Binder design against a gammaproteobacterial PD(D/E)XK endonuclease domain-containing protein

Target sequence: MPMIDHGMKTDVLISDGNKFYRIQVKSVECFEENTVVPDQWQNAQIDYVIYFSRCSNWGYIAPPFKGKRRVNHPEHVRFHQHPENFRKAFGKA

Starting minibinder sequence: QEFLVSDAGLSPEQLAWIFDAAGLRVNPSKDRWDVVVRVGKRTFTFEARRDPNGGYTYRLIREEQ

This is the structural model for those sequences.
């Protein structure tokens, strides 16, 4: 039975005064990469949502999306939770 | 240099991955930018600076509830 933790959110805003990115970071309490996550189109006009599994070593970088979808959706960029893998994945996103 | 552990369960190191990558995308030629992190009702503002020896340093400049 998959467990999904939607309450563990962290919002990050990065700005140099002219450009900015809004990033939402979420923990997912699930081993399975096909677990369903809720709608991320929401109100805050985020640029990316980043999922970290707390049960395994995977993560995903996603654009905003409407409706529920699996965390490993083809639009999402996968990374292992390691600095080099994250940096490369973020560059693709 | 210390980072707050977020309620999302991320380590300070994992948060720094995000800060570094997004900061470079905002303006790769700049040596300073701001990072605002919201965890629940708490807001933390960091000043990021390029380290002359490579990498970045983050200094907490404001915390609000």
């Amino acid at each position: 039975m998959p467990m999904i933790d939607h309450g563990m959110k962290t919002d990050v805003l990065i700005s140099d005064g002219n450009k900015f990115y809004r990033i939402q970071v979420k923990s997912v309490e699930c081993f399975e990469e096909n677990t369903v996550v809720p709608d991320q189109w929401q109100n805050a006009q985020i640029d990316y949502v980043i999922y970290f599994s707390r049960c395994s070593n995977w993560g995903y970088i996603a654009p905003p999306f409407k409706g529920k979808r699996r965390v490993n959706h083809p639009e999402h960029v996968r990374f292992h939770q390691h600095p080099e893998n994250f940096r490369k994945a973020f560059g693709k996103a | 240099q210390e980072f707050l552990v977020s309620d999302a369960g991320l380590s300070p190191e994992q948060l720094a991955w995000i800060f570094d990558a997004a900061g470079l995308r905002v303006n790769p030629s700049k040596d300073r930018w701001d990072v605002v992190v919201r965890v629940g009702k708490r807001t933390f503002t960091f000043e990021a600076r390029r380290d002359p020896n490579g990498g970045y340093t983050y200094r907490l400049i404001r915390e609000e509830q």

All structures and effects on binding below were computed, so they are presumably reasonable guesses rather than measurements.

1. The binder edit p.Glu2Ser was predicted to make it more potent than the starting design. Neither side chain at this loop position kept a steady contact with the target. Binder Ala21 gained packing against target Phe86, but the contacts did not show how removing the charge would cause that. The edit was carried forward.

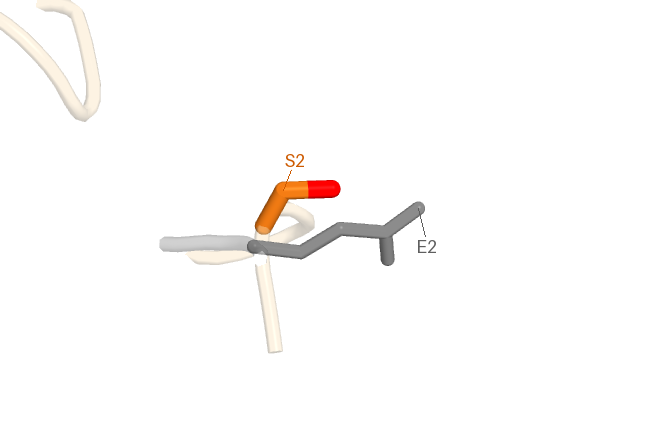
The p.Glu2Ser site, with the old side chain gray and the new one orange; target residues, blue in the close-ups, are too distant to appear here. Only one of the repeated predictions is pictured each time, with dashes for its possible hydrogen bonds; the discussion ignores those that don't recur across predictions.

2. After p.Leu10Ala and p.Gln14Phe, the modelled interface was far less stable than in the best design so far, and the binder could not be placed reliably. Its loop residue Leu10 had rested on target Val25 and Phe52, and its Gln14, in helix 2, had hydrogen-bonded to target Gln81. Losing either the nonpolar bulk or the amide could have been responsible. Both edits were dropped.

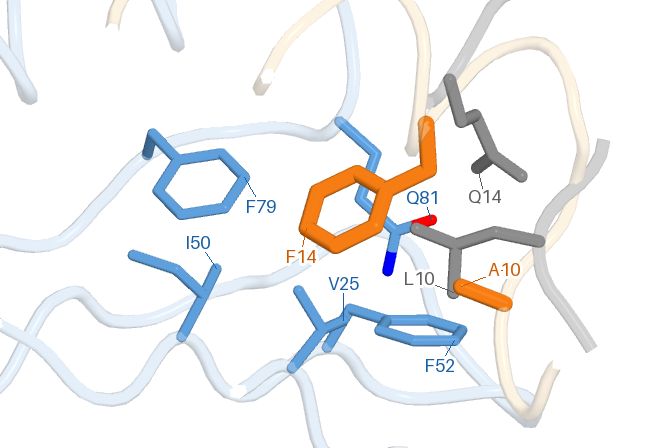
Edits p.Leu10Ala and p.Gln14Phe with target Val25, Phe52 and Gln81.

3. With p.Ala8Ser and p.Val39Ala, predicted binding went up. In helix 1, binder Ala8 had touched target Lys9 and made backbone hydrogen bonds to target Thr10 and Ser27, whereas serine simply packed against that threonine. Binder position 39, in strand 1, only grazed the target before and after, and binder Ala22 lost contact with target Phe90. These changes did not explain the gain. Both edits were kept.

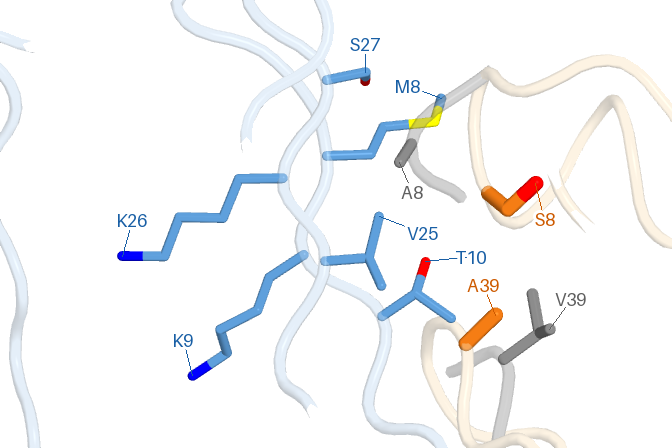
Edits p.Ala8Ser and p.Val39Ala with target Lys9, Thr10 and Ser27.

4. The edit p.Asp34Glu was predicted to leave the binder far less potent. This strand 1 position kept its backbone hydrogen bond with target Ser15. Binder Val26 gained contact with that serine, while binder Ser8 lost target Thr10. The longer acid may have shifted the binder, though the size of the penalty was unexplained. It was discarded.

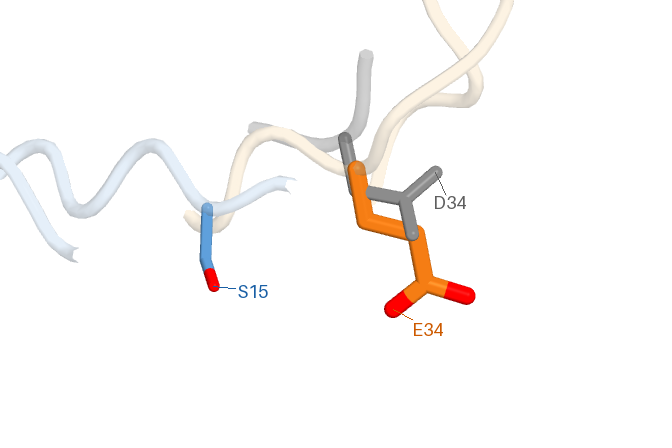
Edit p.Asp34Glu beside target Ser15.

5. The computed interface after p.Leu10Met and p.Ile18Lys was far less stable, with no dependable binding arrangement. Binder Ile18, in helix 2, had sat among target Ile23, Val25, Ile50, Phe52 and Phe86, a patch that binder Leu10 partly shared. Burying a charge there was the likelier problem, although the edits were not separated. Neither was kept.

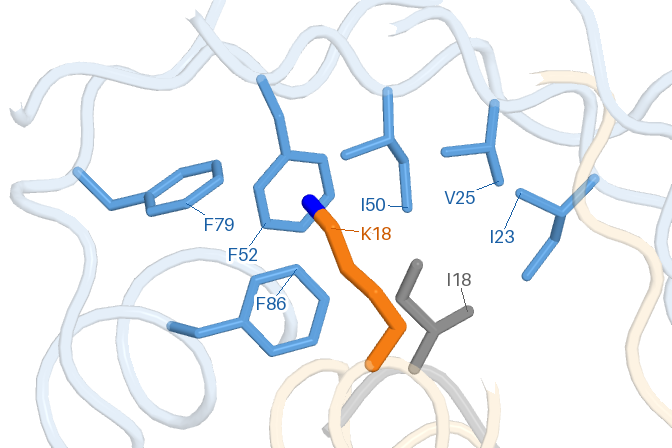
Edit p.Ile18Lys, overlaid on the earlier pose, with target Ile23, Val25, Ile50, Phe52 and Phe86.

6. Predicted binding fell sharply with p.Phe19Leu and p.Ala39Val. Binder Phe19, in helix 2, had packed against target Val12, but leucine only brushed target Val12 and Ile14. The restored binder Val39 lay against target Thr10. Looser helix packing, the partial reversal of variant 3, or both may have mattered. The pair was dropped.

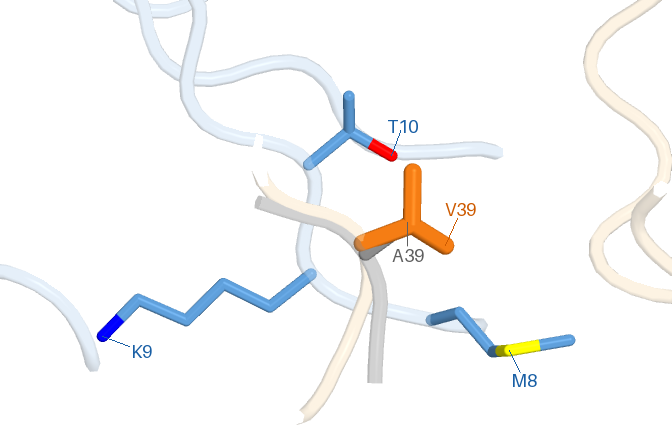
Edit p.Ala39Val with target Met8, Lys9 and Thr10.

7. The edit p.Arg25Val was expected to render the binder far less potent. Valine at this helix 2 position still touched target Tyr21 and Phe90, but arginine's hydrogen bonds to target Tyr48 and the backbone of target Phe90 disappeared. The site seemed to need a polar tip as well as a nonpolar stem. Arginine stayed.

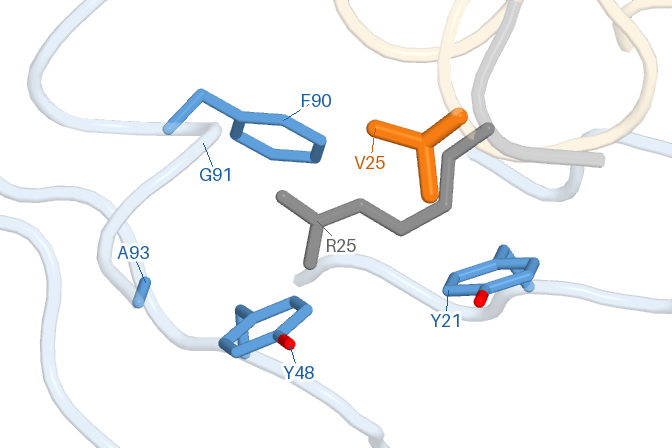
Edit p.Arg25Val with target Tyr21, Tyr48 and Phe90.

8. After p.Trp17Phe, the modelled interface was much less stable and the binder's placement uncertain. From helix 2, tryptophan had spanned target Phe52, Gln81, His82, Pro83 and Phe86. A smaller ring probably could not cover that surface, despite being aromatic. Tryptophan was retained.

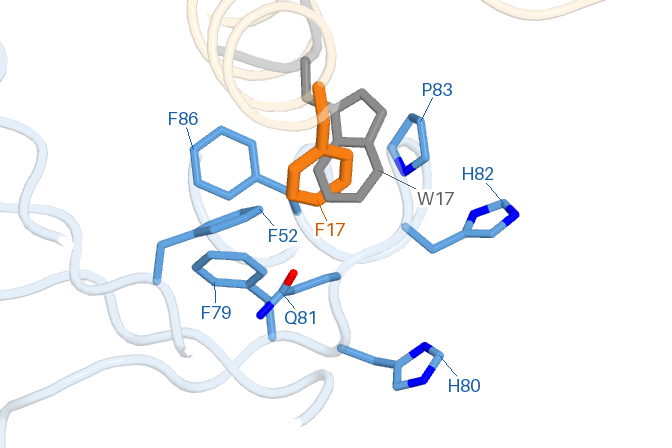
Edit p.Trp17Phe with target Phe52, Gln81, His82, Pro83 and Phe86.

9. With p.Ala21Asp and p.Val35Met, computed binding dropped steeply and no convincing complex emerged. Binder Ala21, in helix 2, had faced target Phe86 and Phe90, while binder Val35, in strand 1, had touched target Ile14. A carboxylate against aromatic rings seemed the poorer match, though it was not tested alone. Both edits were discarded.

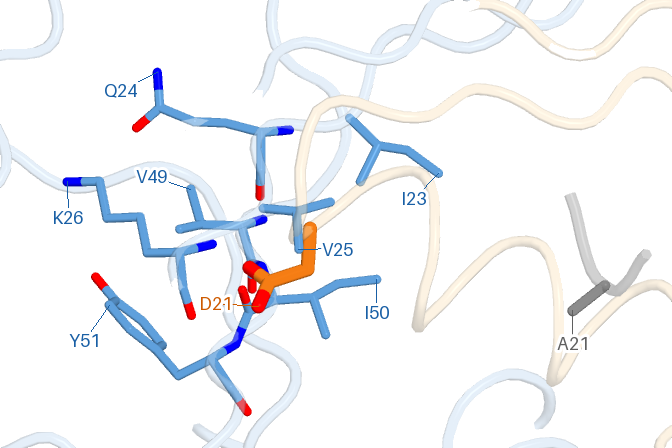
Edit p.Ala21Asp, overlaid on the earlier pose, with target Ile23, Val25 and Ile50.

10. Together, p.Arg25Thr and p.Val36Ala were predicted to make the binder far less potent, leaving its position unresolved. Threonine, like valine earlier, was probably too short for arginine's hydrogen bonds to target Tyr48 and Phe90. Binder Val36 had paired backbones with target Leu13, and alanine favors strands less. Neither edit was kept.

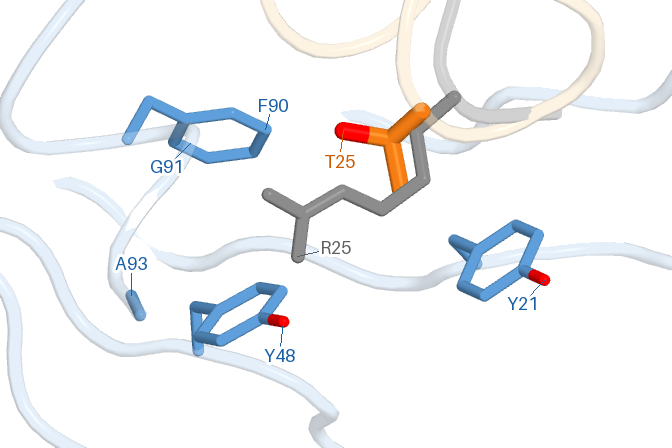
Edit p.Arg25Thr with target Tyr21, Tyr48 and Phe90.

11. The predicted interface after p.Ile18Leu was far less stable, with no trustworthy geometry. Leucine matches isoleucine in size and hydrophobicity but branches differently. The target patch around Val25, Ile50, Phe52 and Phe86 therefore appeared to select for shape as well as nonpolar character. Isoleucine stayed.

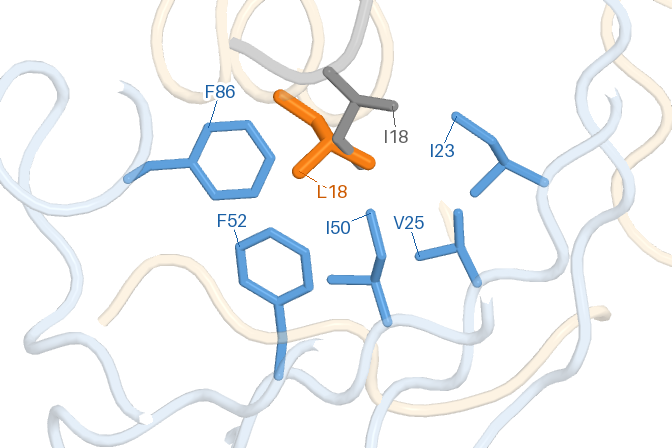
Edit p.Ile18Leu, overlaid on the earlier pose, with target Ile23, Val25, Ile50, Phe52 and Phe86.

12. Modelled binding went far down with p.Leu10Tyr and p.Val26Gly, and the binder found no clear seat. Tyrosine may have crowded target Val25 and Phe52. Glycine removed a side chain that had touched target Ile14, Lys19 and Tyr21, and could also have loosened helix 2. Both edits were dropped.

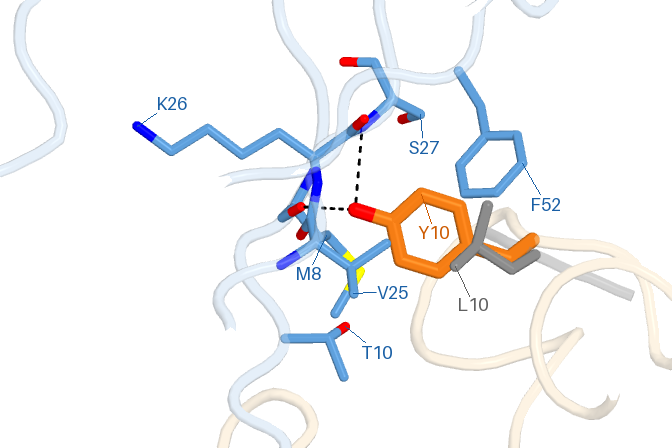
Edit p.Leu10Tyr with target Thr10, Val25, Ser27 and Phe52.

13. The edits p.Gln14Glu and p.Phe19Gln were expected to leave the binder far less potent, and its placement was unreliable. Glutamate lacked the amide that had bonded to target Gln81 and brought charge near target Phe52. Glutamine replaced the ring that had covered target Val12. Either increase in polarity might have hurt, and neither was kept.

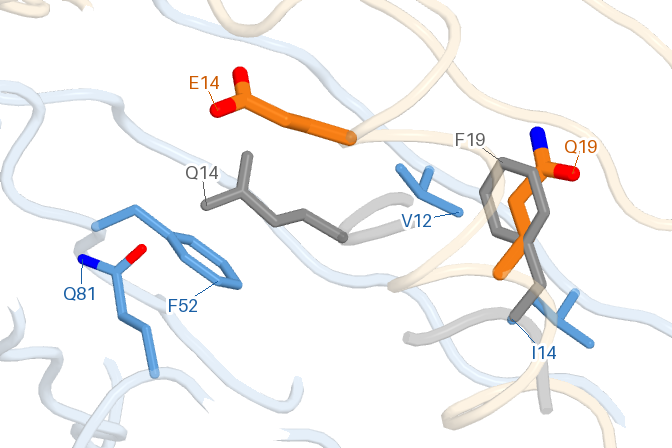
Edits p.Gln14Glu and p.Phe19Gln, overlaid on the earlier pose, with target Val12, Ile14, Phe52 and Gln81.

14. After p.Ser6Arg and p.Val26Leu, the modelled interface was more stable than in the best design so far. Binder position 6, in helix 1, still only grazed target Met8. Binder Leu26 kept valine's contacts with target Ile14, Lys19 and Tyr21, extended to target Ser15, Asp16 and Phe20, and added a backbone hydrogen bond to target Lys19. Binder Ala22 also regained target Phe90. Leucine's longer reach was a plausible cause, though not isolated. Both edits were carried forward.

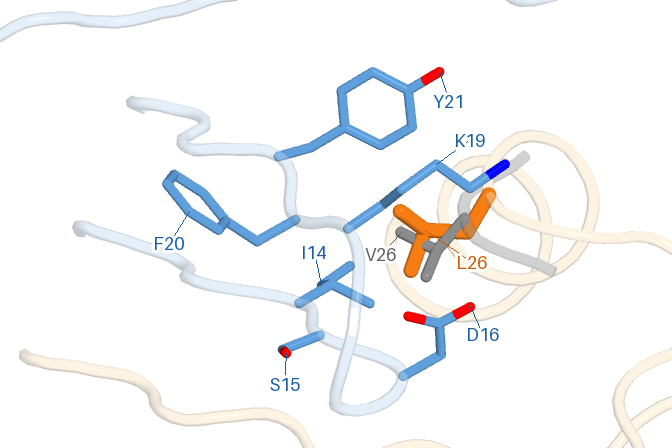
Edit p.Val26Leu with target Ile14, Ser15, Asp16, Lys19, Phe20 and Tyr21.

15. Predicted binding fell greatly with p.Gln14Ser and p.Ala21Leu, and the complex was poorly defined. Serine may have been too short to reach target Gln81 and Phe52, while leucine may have overfilled alanine's space against target Phe86 and Phe90. The pair was discarded.

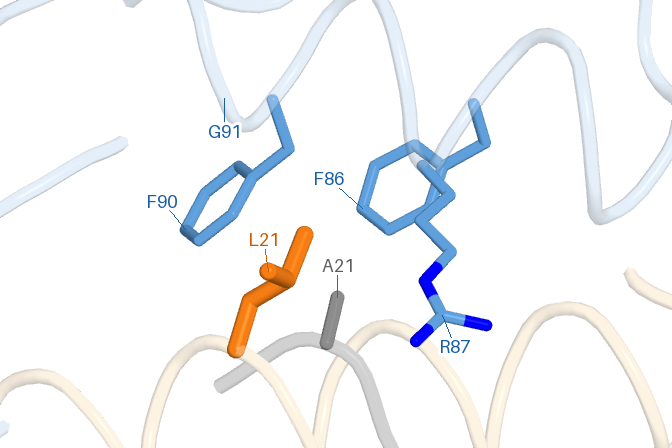
Edit p.Ala21Leu with target Phe86, Arg87, Phe90 and Gly91.

16. The edits p.Asp34Glu and p.Pro52Ala were predicted to render the binder less potent. Binder Glu34 maintained the backbone pairing with target Ser15, and binder loop position 52 had no steady target contact in either form. Binder Arg25 even gained a hydrogen bond to the backbone of target Gly91, so the contacts did not explain the decline. Neither edit was kept.

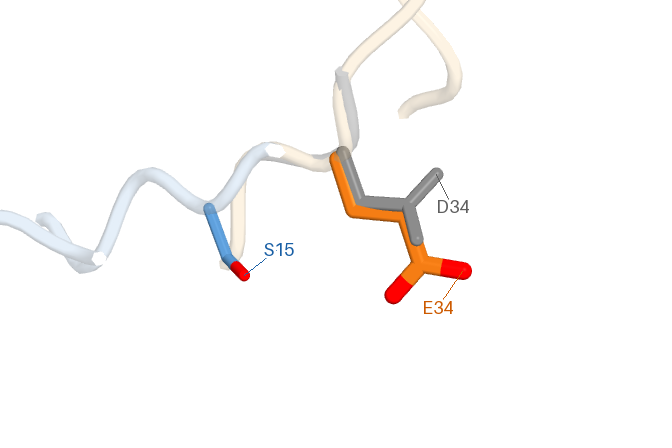
Edit p.Asp34Glu with target Ser15.

17. The computed interface after p.Asp34Asn and p.Val35Met was less stable. Binder Met35 still touched target Ile14, but the backbone bond with target Ser15 passed from binder position 34 to Val36. Binder Phe19 moved from target Val12 to Ile14, which binder Trp33 no longer touched. Binder Ala22 lost target Phe90, while binder Ser8 gained a backbone hydrogen bond to target Thr10. The strand had perhaps slipped into a poorer fit. Both edits were dropped.

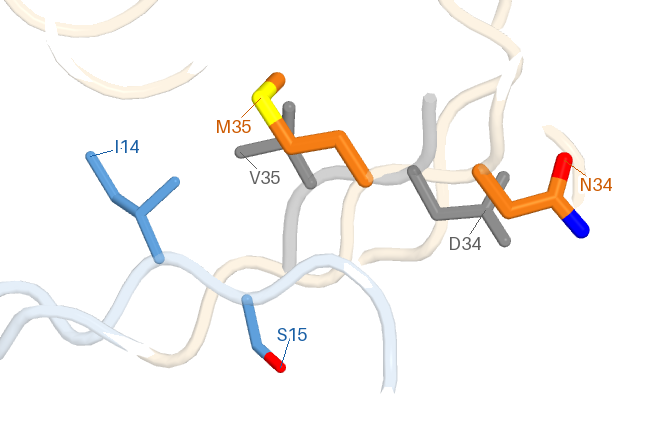
Edits p.Asp34Asn and p.Val35Met with target Ile14 and Ser15, the old binder overlaid on the new pose.

18. With p.Gly23Tyr and p.Leu26Phe, predicted binding dropped sharply and no reliable arrangement remained. In helix 2, binder Gly23 had skimmed target Ile14, while binder Leu26 had nestled between target Ile14 and Tyr21. Either new ring could have been too bulky. Neither was kept.

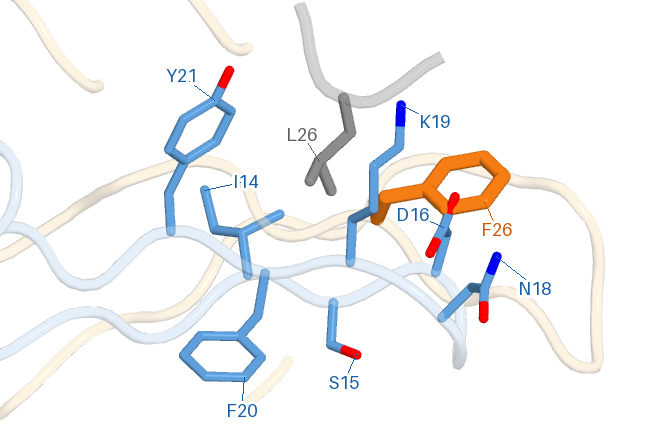
Edit p.Leu26Phe, overlaid on the earlier pose, with target Ile14, Asp16, Lys19 and Tyr21.

19. Tried alone on the best design so far, p.Asp34Glu was predicted to make the binder less potent. The backbone bond with target Ser15 again survived, leaving the cause unclear. The result suggested that glutamate was enough to account for the decline in variant 16. Aspartate stayed.

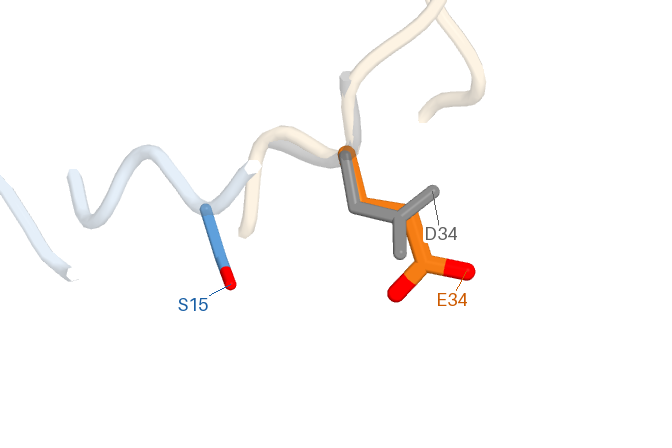
Edit p.Asp34Glu next to target Ser15.

The best design overall was variant 14, carrying p.Glu2Ser, p.Ser6Arg, p.Ala8Ser, p.Val26Leu and p.Val39Ala. It had a confidently modelled interface and was predicted to bind far better than the starting design.

Final sequence: QSFLVRDSGLSPEQLAWIFDAAGLRLNPSKDRWDVVVRAGKRTFTFEARRDPNGGYTYRLIREEQ

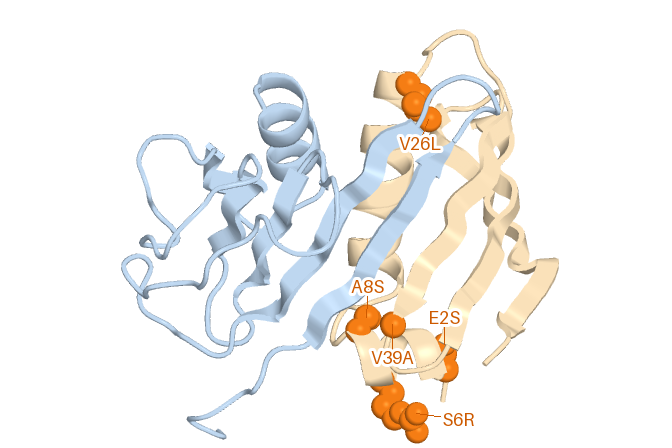
The final complex, with the target pale blue, the binder pale orange and the side chains that differ from the start as orange spheres.

The predictions favored a binder that laid a helix across the target's hydrophobic face, including target Val25, Ile50, Phe52, Phe86 and Phe90. Single edits gave the clearest support for the binder's broad Trp17 ring, beta-branched Ile18 and long, hydrogen-bonding Arg25. Paired edits pointed less firmly to nonpolar Leu10 and Phe19, an amide at Gln14, small residues at 21 and 23, and leucine at 26 of the binder. Beside the helix, binder Asp34, Val36 and Arg38 paired backbones with target Ser15, Leu13 and Asp11, respectively, with aspartate consistently preferred to glutamate at binder position 34.

The predictions argued against putting charge on the hydrophobic face, shortening the anchoring side chains or adding bulk where the helix lay close to the target. At binder positions 17, 18 and 34, they disfavored even the conservative swaps tried.